# Mutating an antibody Fv against NFATC1

The target was bovine nuclear factor of activated T-cells, cytoplasmic 1 (NFATC1): PSLPALDWQLPSHSGPYELRIEVQPKSHHRAHYETEGSRGAVKASAGGHPSVQLHGYVESEPLTLQLFIGTADDRLLRPHAFYQVHRITGKTVSTASHEAVVCSTKVLEIPLLPENNMRATIDCAGILKLRNSDIELRKGETDIGRKNTRVRLVFRVHIPQPNGRTLSLQVASNPIECSQRSA

The starting Fv, with heavy (HC) and light (LC) chains each numbered sequentially, was: VH: QVQLQESGPGLVKPSETLSLTCTVSGGSISSYYVHWVRQAPGKGLEWLGVIYYSGSTDYNTPFTSRLTISVDTSKNQFSLKLSSVTAADTAVYYCARGYRYDWSGYFDYWGQGTLVTVSS VL: EIVLTQSPDFQSVTPKEKVTITCRASQSIGSSIHWYQQKPDQSPKLLIKWASQSFSGIPSRFSGSGSGTDFTLTINSLEAEDAATYYCHQSSSLPYTFGQGTKLEIK

A model of the two together, with the target as the first chain:
Amino acid sequence: PSLPALDWQLPSHSGPYELRIEVQPKSHHRAHYETEGSRGAVKASAGGHPSVQLHGYVESEPLTLQLFIGTADDRLLRPHAFYQVHRITGKTVSTASHEAVVCSTKVLEIPLLPENNMRATIDCAGILKLRNSDIELRKGETDIGRKNTRVRLVFRVHIPQPNGRTLSLQVASNPIECSQRSA
Amino acid sequence: QVQLQESGPGLVKPSETLSLTCTVSGGSISSYYVHWVRQAPGKGLEWLGVIYYSGSTDYNTPFTSRLTISVDTSKNQFSLKLSSVTAADTAVYYCARGYRYDWSGYFDYWGQGTLVTVSS
Amino acid sequence: EIVLTQSPDFQSVTPKEKVTITCRASQSIGSSIHWYQQKPDQSPKLLIKWASQSFSGIPSRFSGSGSGTDFTLTINSLEAEDAATYYCHQSSSLPYTFGQGTKLEIK
């Protein structure tokens, strides 16, 4: 497959299509380490969960919405070195999801369904804090230098085109602070 | 455990409509695409079509005028109807499932198959 | 549509031998090929997905390789229970197609 790398900068709008975050996450979500219990799915400010919609898609086939955890403080949007998406399941989660790994980054796959007007409720995604021993640092990063605890939810959709090519869109959420302030 | 089970009449007269049901148990159909595949006696496998969660379908080219695949999501049931059958449509019919997000493409669970004979 | 041609159509084999089955696609399909085993009067059973990835619970003697147009299923030490017909299946484009099958029998 020739899908764009996760650090490739992609537009949120192209031709008739726009990928839009209809309901933004809260500005704070306390992440957890893998050895801890889950802190649950990311919530929205007004209660409920974030939602994402692909506008302009008139075909009848479902598409896959990708979700990964991206940087909030870098000049360029890229996968976050210290946080990964965590799949939430259970009776209270209504949205199906699947985990995949792309170049060491966890990616959550979520259906965008025509019968739901290509809108997904993101009740299936939590945030996992990587342990320092599991972190692959990028050029110029340190694991202690900047308190790199702010993230964004990054959503992608890949739309097959009649000519066999794929059109890719990306949108990032408002920043989310993942640390507990009063420690 | 997810299980698929085909059912329907084993004998169909020429020119009539073959009608089968695939019942999925052990999970919701919202996460999967269901495909139909058939196998004439002593022959290989032939993909017939797929139904997507939305209810839309894709059919193999020879069947586009005769095949209808549908879903009843409230019953976790998929249906296949093949009209104007001939002896060439005699086969074992399978339903098979693929993960709906289409990154996998493979069929991880198959039904047991049901033989349909077209004979007068 | 993409034609998959398997070789051989039939092979009589001795237990413990290494068996190789090939599948050639009429155009590049990347790694979008999957292998199934079908025993008499049974439904197909997934062995290998995405050219080389073993499905859960499949004995380690089964392996797959290849990309593009040429693919191989290998059984490293044949067991008597492996007598079956084997099919490759491409999922690169619709319509999905299968190879014509390779029947293995035990001598």
């Amino acid at each position: 497959p020739s899908l764009p790398a996760l650090d490739w900068q992609l537009p949120s709008h192209s031709g008739p299509y726009e990928l839009r975050i209809e309901v933004q996450p809260k500005s704070h979500h306390r992440a957890h380490y893998e050895t801890e219990g889950s802190r649950g799915a990311v919530k929205a400010s007004a209660g409920g969960h974030p939602s994402v919609q692909l506008h302009g898609y008139v075909e009848s086939e479902p598409l896959t919405l990708q979700l990964f955890i991206g940087t909030a403080d870098d000049r360029l949007l890229r996968p976050h070195a210290f946080y990964q998406v965590h799949r939430i399941t259970g009776k209270t989660v209504s949205t199906a999801s699947h985990e995949a790994v792309v170049c060491s980054t966890k990616v959550l796959e979520i259906p965008l369904l025509p019968e739901n007007n290509m809108r997904a409720t993101i009740d299936c995604a939590g945030i996992l804090k990587l342990r320092n021993s599991d972190i692959e640092l990028r050029k110029g990063e340190t694991d202690i230098g900047r308190k790199n605890t702010r993230v964004r939810l990054v959503f992608r959709v890949h739309i097959p085109q009649p000519n066999g090519r794929t059109l890719s869109l990306q949108v990032a959420s408002n920043p989310i602070e993942c640390s507990q302030r009063s420690a | 455990q997810v299980q698929l089970q085909e059912s329907g009449p084993g004998l169909v007269k020429p020119s009539e409509t073959l009608s089968l049901t695939c019942t999925v148990s052990g999970g919701s159909i919202s996460s999967y695409y269901v495909h139909w595949v058939r196998q004439a006696p002593g022959k290989g496998l032939e993909w017939l079509g797929v139904i997507y969660y939305s209810g839309s379908t894709d059919y193999n080219t020879p069947f586009t005028s005769r095949l209808t695949i549908s879903v009843d999501t409230s019953k976790n049931q998929f249906s296949l109807k093949l009209s104007s059958v001939t002896a060439a449509d005699t086969a074992v019919y399978y339903c098979a499932r693929g993960y709906r997000y289409d990154w996998s493409g493979y069929f991880d669970y198959w039904g047991q198959g049901t033989l349909v004979t077209v004979s007068s | 549509e993409i034609v998959l041609t398997q070789s051989p159509d039939f092979q009589s084999v001795t237990p413990k031998e290494k068996v190789t089955i090939t599948c050639r696609a009429s155009q590049s399909i990347g790694s979008s090929i999957h292998w199934y085993q079908q025993k008499p009067d049974q439904s197909p059973k997934l062995l290998i997905k995405w050219a080389s990835q073993s499905f859960s619970g499949i004995p380690s003697r089964f392996s797959g390789s290849g990309s593009g147009t040429d693919f191989t299923l290998t059984i490293n030490s044949l067991e008597a229970e492996d007598a079956a017909t084997y099919y490759c299946h491409q999922s690169s484009s619709l319509p999905y197609t299968f190879g014509q099958g390779t029947k293995l029998e035990i001598k």

All structures and outcomes described here were computed predictions, not measurements.

Round 1. HC D102S + LC W50Y changed CDR-H3 and CDR-L2 of the starting design, which had no reliable placement on the target and so no contacts to assign. With this pair introduced, predicted binding stayed just as poor. Removing a charge and shrinking an aromatic ring did not settle the pose, and the starting design remained the running best.

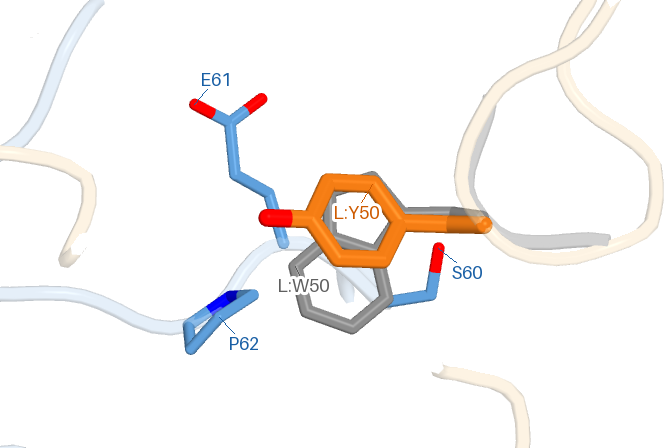
LC W50Y is shown near target S60, E61 and P62, with the old side chain in gray, the new one in orange and target residues in blue. These views use one predicted model apiece and draw its polar contacts as dashes; the description keeps to bonds found in a majority of the models.

Round 2. LC S32R + LC W50Y paired the same tyrosine with an arginine in CDR-L1, where the serine had no known partner. Of the running best and this variant, neither was predicted to bind better. The added positive charge left the complex undefined, and both mutations were dropped.

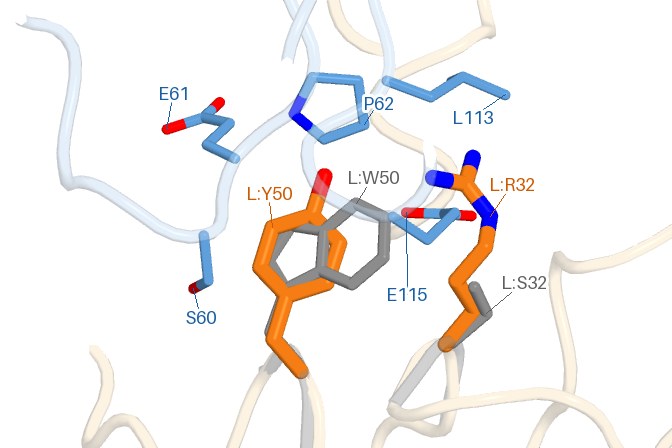
LC S32R and LC W50Y are shown with target S60, E61, P62, L113 and E115.

Round 3. HC S104T + LC W50Y added a methyl group to a CDR-H3 serine alongside the CDR-L2 swap, again with no earlier contacts to go on. The prediction was no change from the running best. The Fv still could not be placed with confidence, and the pair was set aside.

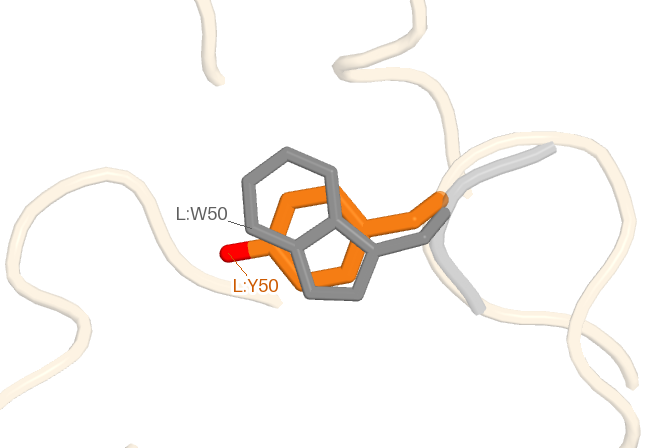
LC W50Y is shown with no target residue close enough to draw.

Round 4. LC W50R alone replaced the tryptophan, whose contacts were unknown, with a flexible, positively charged side chain. Predicted binding stayed put, and the pose remained uncertain. The variant nevertheless became the running best, so LC R50 was carried forward without evidence of a gain.

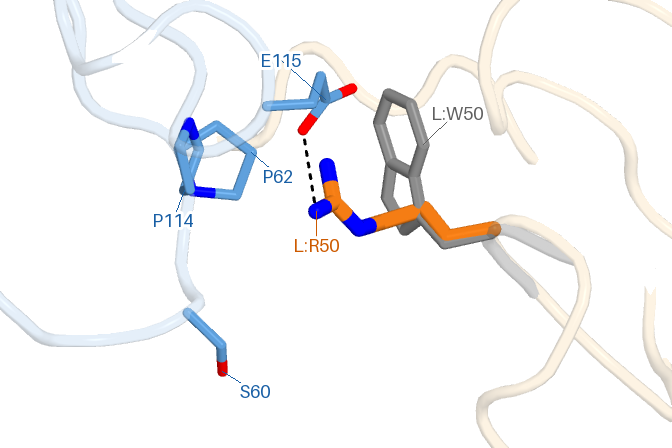
LC W50R is shown with target S60, P62, P114 and E115.

Round 5. HC V50Y + LC R50Y put tyrosines into CDR-H2 and CDR-L2, replacing residues with no assignable partners. In a word, the predicted effect was neutral. The extra aromatic surface produced no credible interface, and the running best stood.

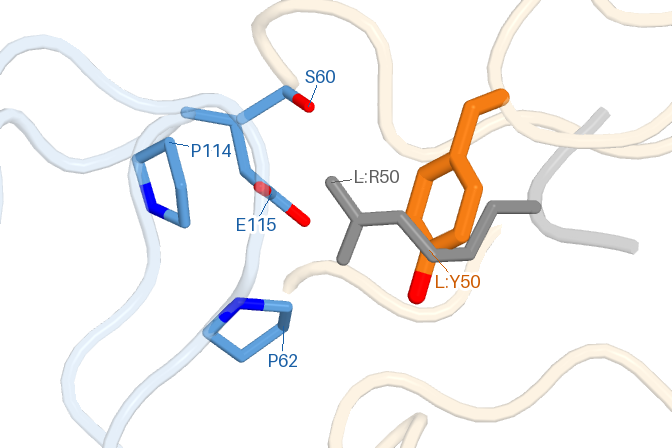
LC R50Y is shown with target S60, P62, P114 and E115.

Round 6. HC S31R + LC R50Y added an arginine to CDR-H1 and removed the one in CDR-L2, neither site having defined contacts. With these mutations in place, modelled binding was as weak as before. Relocating the charge did not resolve a pose, and neither mutation was kept.

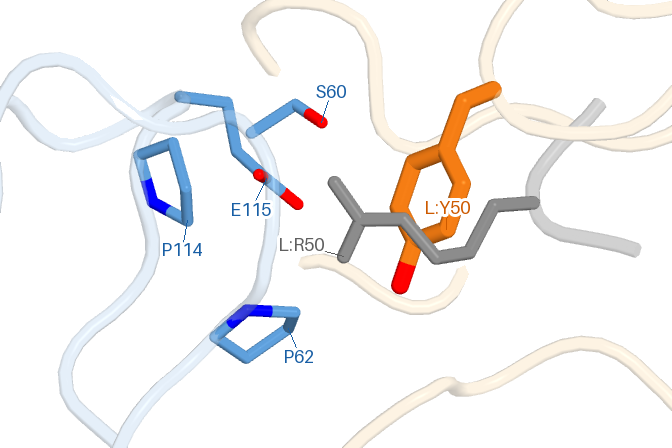
LC R50Y appears beside target S60, P62, P114 and E115.

Round 7. HC D102P + LC R50Y combined the CDR-L2 tyrosine with a backbone-restricting proline in CDR-H3, again at positions without known partners. Neither the variant nor the running best came out as the better predicted binder. Like serine in round 1, proline at HC 102 gave no dependable pose, and the pair was discarded.

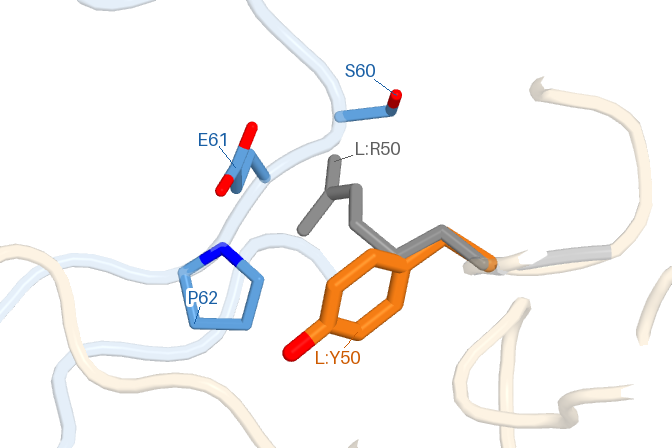
LC R50Y is shown with target S60, E61 and P62.

Round 8. HC S56D + LC S91Y + LC Y96W placed an acid in CDR-H2 and enlarged two CDR-L3 residues, none of which had established contacts. The result was a large predicted improvement, and the variant became the running best. A well-defined pose appeared. HC D56 lay against target R87 and H98 and hydrogen-bonded to the backbone of target E99, although that residue's negative charge was close by. LC Y91 rested on target L113 and E115 and hydrogen-bonded to the latter, while LC W96 made no lasting contact. An acid beside an arginine and a tyrosine spanning a leucine and a glutamate plausibly anchored both chains, but the mutations could not be credited separately.

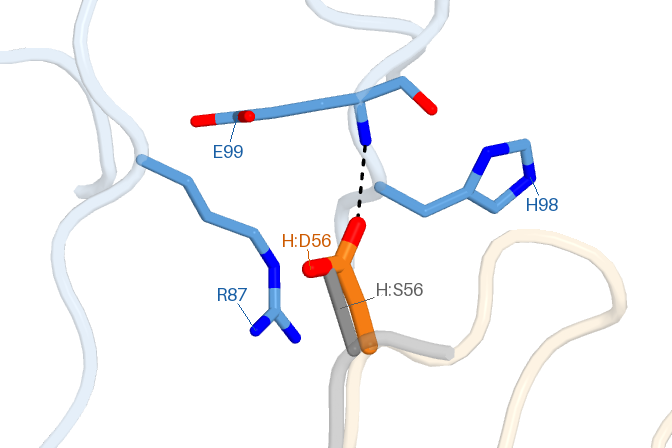
HC S56D is shown with target R87, H98 and E99.

Round 9. LC R50Y + LC Y91S + LC W96Y restored the original CDR-L3 and replaced the CDR-L2 arginine, which had formed a salt bridge with target E115 and a hydrogen bond to the backbone of target S60. LC Y91 had engaged target L113 and E115, and LC W96 had no steady partner. Predicted binding went down sharply. LC Y50 still lay against target E115 but made neither polar interaction, LC S91 lost touch with the target, and LC Y96 only grazed target A96. The likely cause was a loosened hold around target E115, which HC D56 could not make up for. The running best was retained.

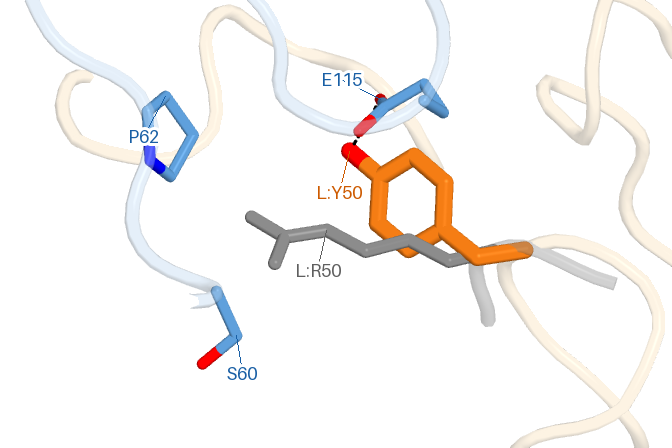
LC R50Y is shown with target S60, P62 and E115.

Round 10. HC S104R + HC G105A + LC S32N + LC Q53K + LC S92Y altered positions with little or no contact. HC S104 had brushed target L113 and E115, LC S32 target E115 and N116, and LC S92 target S94; the other two had no steady partners. The predicted verdict was better, and all five mutations were carried forward. HC R104 formed a salt bridge with target E115, lay against target P62 and hydrogen-bonded to the backbone of target S60, while LC R50 gave up its own salt bridge and hydrogen bond there. LC N32 hydrogen-bonded to target N116, which LC Y92 skimmed, and HC A105 and LC K53 made no lasting contact. Elsewhere, HC S54 met target H98, framework residue HC T61 met target K91, and LC W96 met target A96. Since one arginine largely took over from another, the gain may have come from the broader interface as a whole.

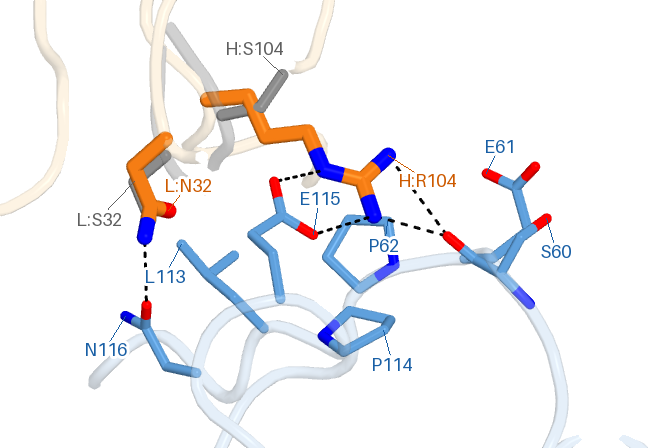
HC S104R and LC S32N are shown with target S60 to P62 and L113 to N116.

Round 11. HC Y101S + LC R50Y changed two lightly engaged residues: HC Y101 had grazed target P62 and T64, and LC R50 now only brushed target E115. When both were introduced, predicted binding weakened greatly. The Fv no longer had a reliable pose, a loss that such faint contacts did not explain. Neither mutation was kept.

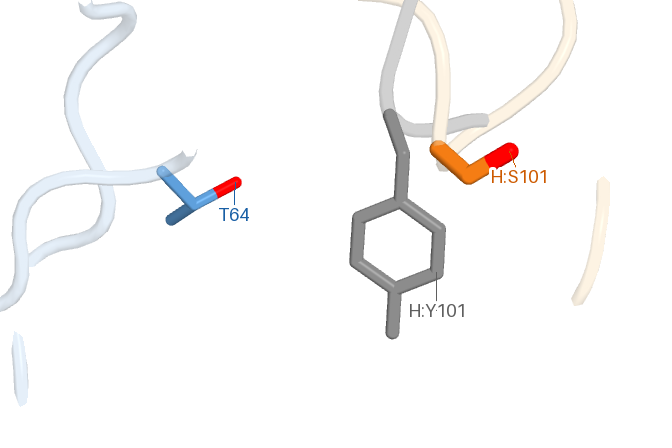
HC Y101S is shown with target T64.

Round 12. HC Y101S alone removed the ring that had skimmed target P62 and T64. Between this variant and the running best, the prediction favored neither, and the running best stayed. HC S101 still brushed target P62. LC R50 settled against target E115, and HC D102 came near the like-charged target E61. Contacts were lost between HC T61 and target K91, HC W103 and target S97, and LC W96 and target A96. The ring thus seemed dispensable, which pointed to LC R50Y, alone or in combination, as the trouble in round 11.

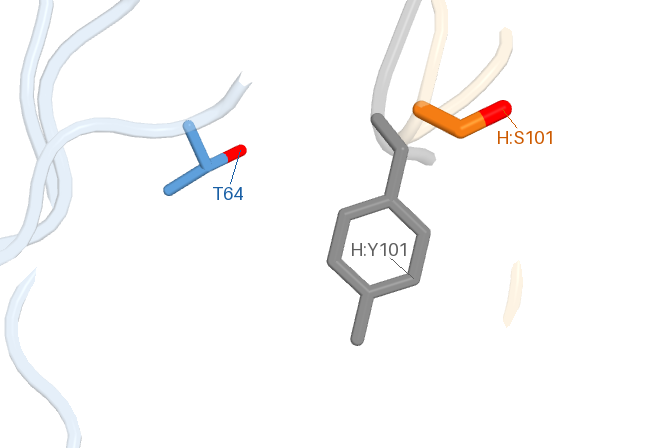
HC Y101S appears beside target T64.

Round 13. HC W103N replaced a CDR-H3 tryptophan that had hydrogen-bonded to target T64 and nestled against target A96, S97, H98, E109, I110 and P111. This was a large predicted regression from the running best, and it was rejected. No trustworthy pose remained. Asparagine can donate a hydrogen bond, but it was probably far too small to bridge this surface as the broad, flat indole had.

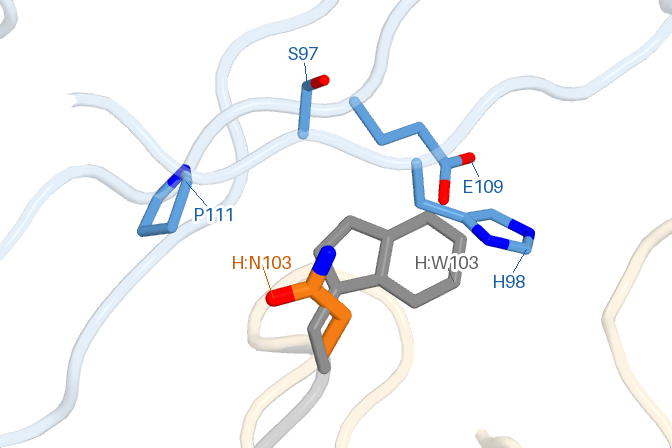
HC W103N is shown with target S97, H98, E109 and P111.

Round 14. HC Y99G + LC R50Y removed a CDR-H3 side chain with no stable target contact and replaced the arginine that brushed target E115. Modelled binding fell steeply. The pose again became uncertain, for reasons the old contacts did not reveal, and the running best was unchanged.

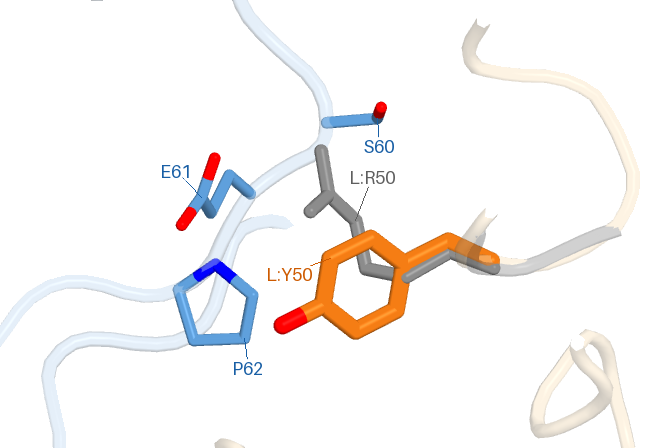
LC R50Y appears beside target S60, E61 and P62.

Round 15. HC Y99G alone removed the same non-contacting tyrosine and left LC R50 in place. In a word, predicted binding was better, and this became the running best. HC G99 made no steady contact either, but LC R50 now rested against target E115. Less bulk or a freer backbone may have let the loops seat more comfortably. The contrast with round 14 showed that LC R50Y was costly in this setting.

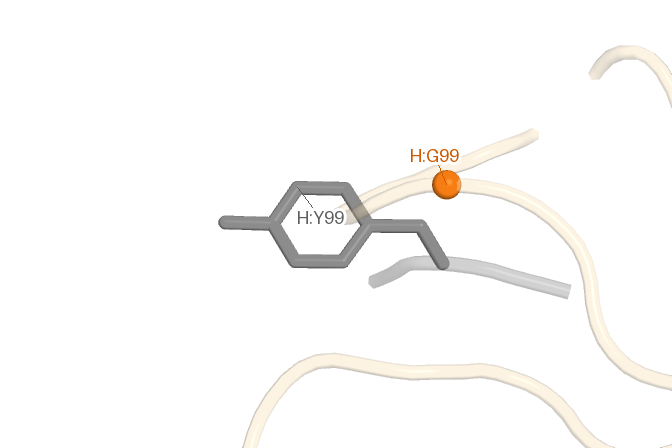
HC Y99G is shown with no target residue within drawing distance.

Round 16. HC Y101S + LC R50Y was applied to the design carrying HC G99, in which HC Y101 had no steady partner and LC R50 lay against target E115. With the pair introduced, predicted binding weakened slightly, and it was not kept. HC S101 made no lasting contact, LC Y50 only grazed target E115, and HC Y33 stopped packing against target H98. Losing a positive charge beside the glutamate may have contributed, although the contacts did not explain why the penalty was so much milder than in rounds 11 and 14.

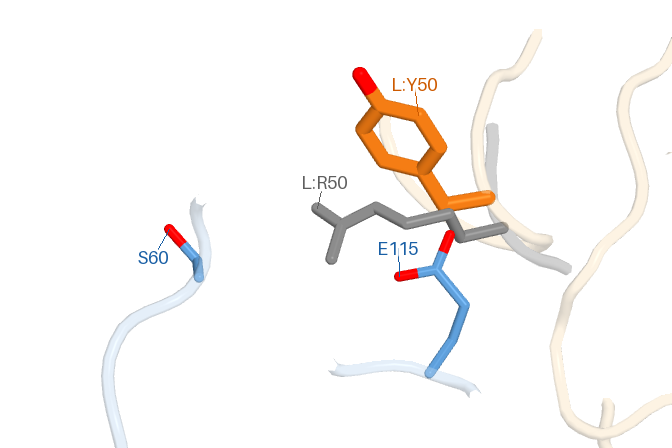
LC R50Y is shown with target S60 and E115.

Round 17. HC Y52M + LC S93Y replaced a CDR-H2 tyrosine that had lain against target H98 and a CDR-L3 serine that had lain against target S94. Of the two designs, the running best was by far the better predicted binder, and it was retained. HC M52 scarcely reached target H98, and both HC Y33 and HC Y53 lost their hold on that histidine, including the hydrogen bond from HC Y33. LC Y93 still met target S94. New contacts from HC D102 to target P62 and LC N32 to target E115 did not compensate. Disruption of the aromatic cluster around the histidine was the likeliest cause, though LC S93Y could have shared the blame.

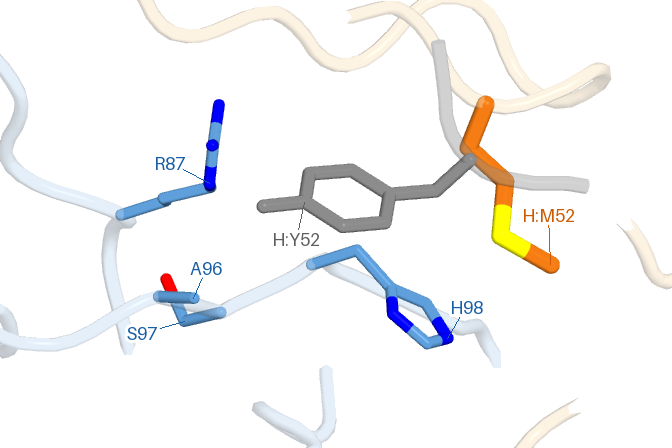
HC Y52M is shown with target R87, A96, S97 and H98.

The best design overall came from round 15 and was predicted to bind far better than the start, with a confidently modelled interface. It carried HC S56D + HC Y99G + HC S104R + HC G105A and LC S32N + LC W50R + LC Q53K + LC S91Y + LC S92Y + LC Y96W.

Its sequence was: VH: QVQLQESGPGLVKPSETLSLTCTVSGGSISSYYVHWVRQAPGKGLEWLGVIYYSGDTDYNTPFTSRLTISVDTSKNQFSLKLSSVTAADTAVYYCARGGRYDWRAYFDYWGQGTLVTVSS VL: EIVLTQSPDFQSVTPKEKVTITCRASQSIGSNIHWYQQKPDQSPKLLIKRASKSFSGIPSRFSGSGSGTDFTLTINSLEAEDAATYYCHQYYSLPWTFGQGTKLEIK

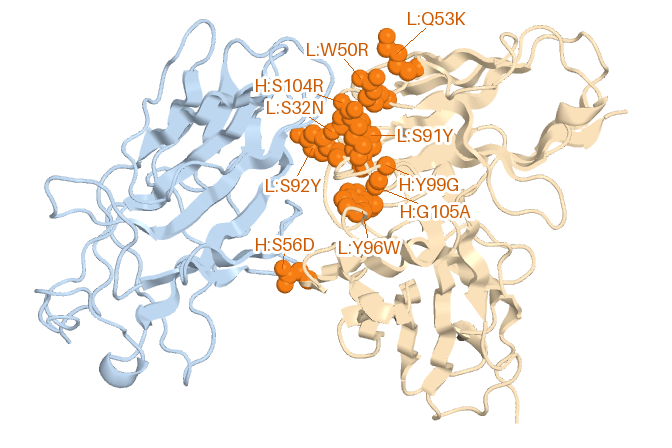
The whole final complex is shown with the target in pale blue, the binder in pale orange and side chains that differ from the start as orange spheres.

The predictions favored an aromatic center with complementary charges on either side. At the center, tryptophan at HC 103 spanned target T64, A96 to H98 and E109 to P111, while tyrosines at HC 33, 52 and 53 gathered around target H98. On one side, acids suited target R87, with HC D56 against it and HC D58 forming a salt bridge. On the other, target E115 was best met by arginines at HC 104 and LC 50 and a hydrogen-bonding tyrosine at LC 91. LC N32 supplied an amide for target N116, and LC S93, L94 and W96 covered target S94 and A96. Several of these residues arrived in groups or were never varied, so their individual worth remained an inference.

The predictions also favored glycine over tyrosine at HC 99, despite its lack of target contact, and tolerated serine at HC 101 on its own. They argued against a small polar residue at HC 103, against disturbing the tyrosines around target H98, and against tyrosine in place of LC R50 once a pose had formed, even when that arginine seemed hardly to touch the target.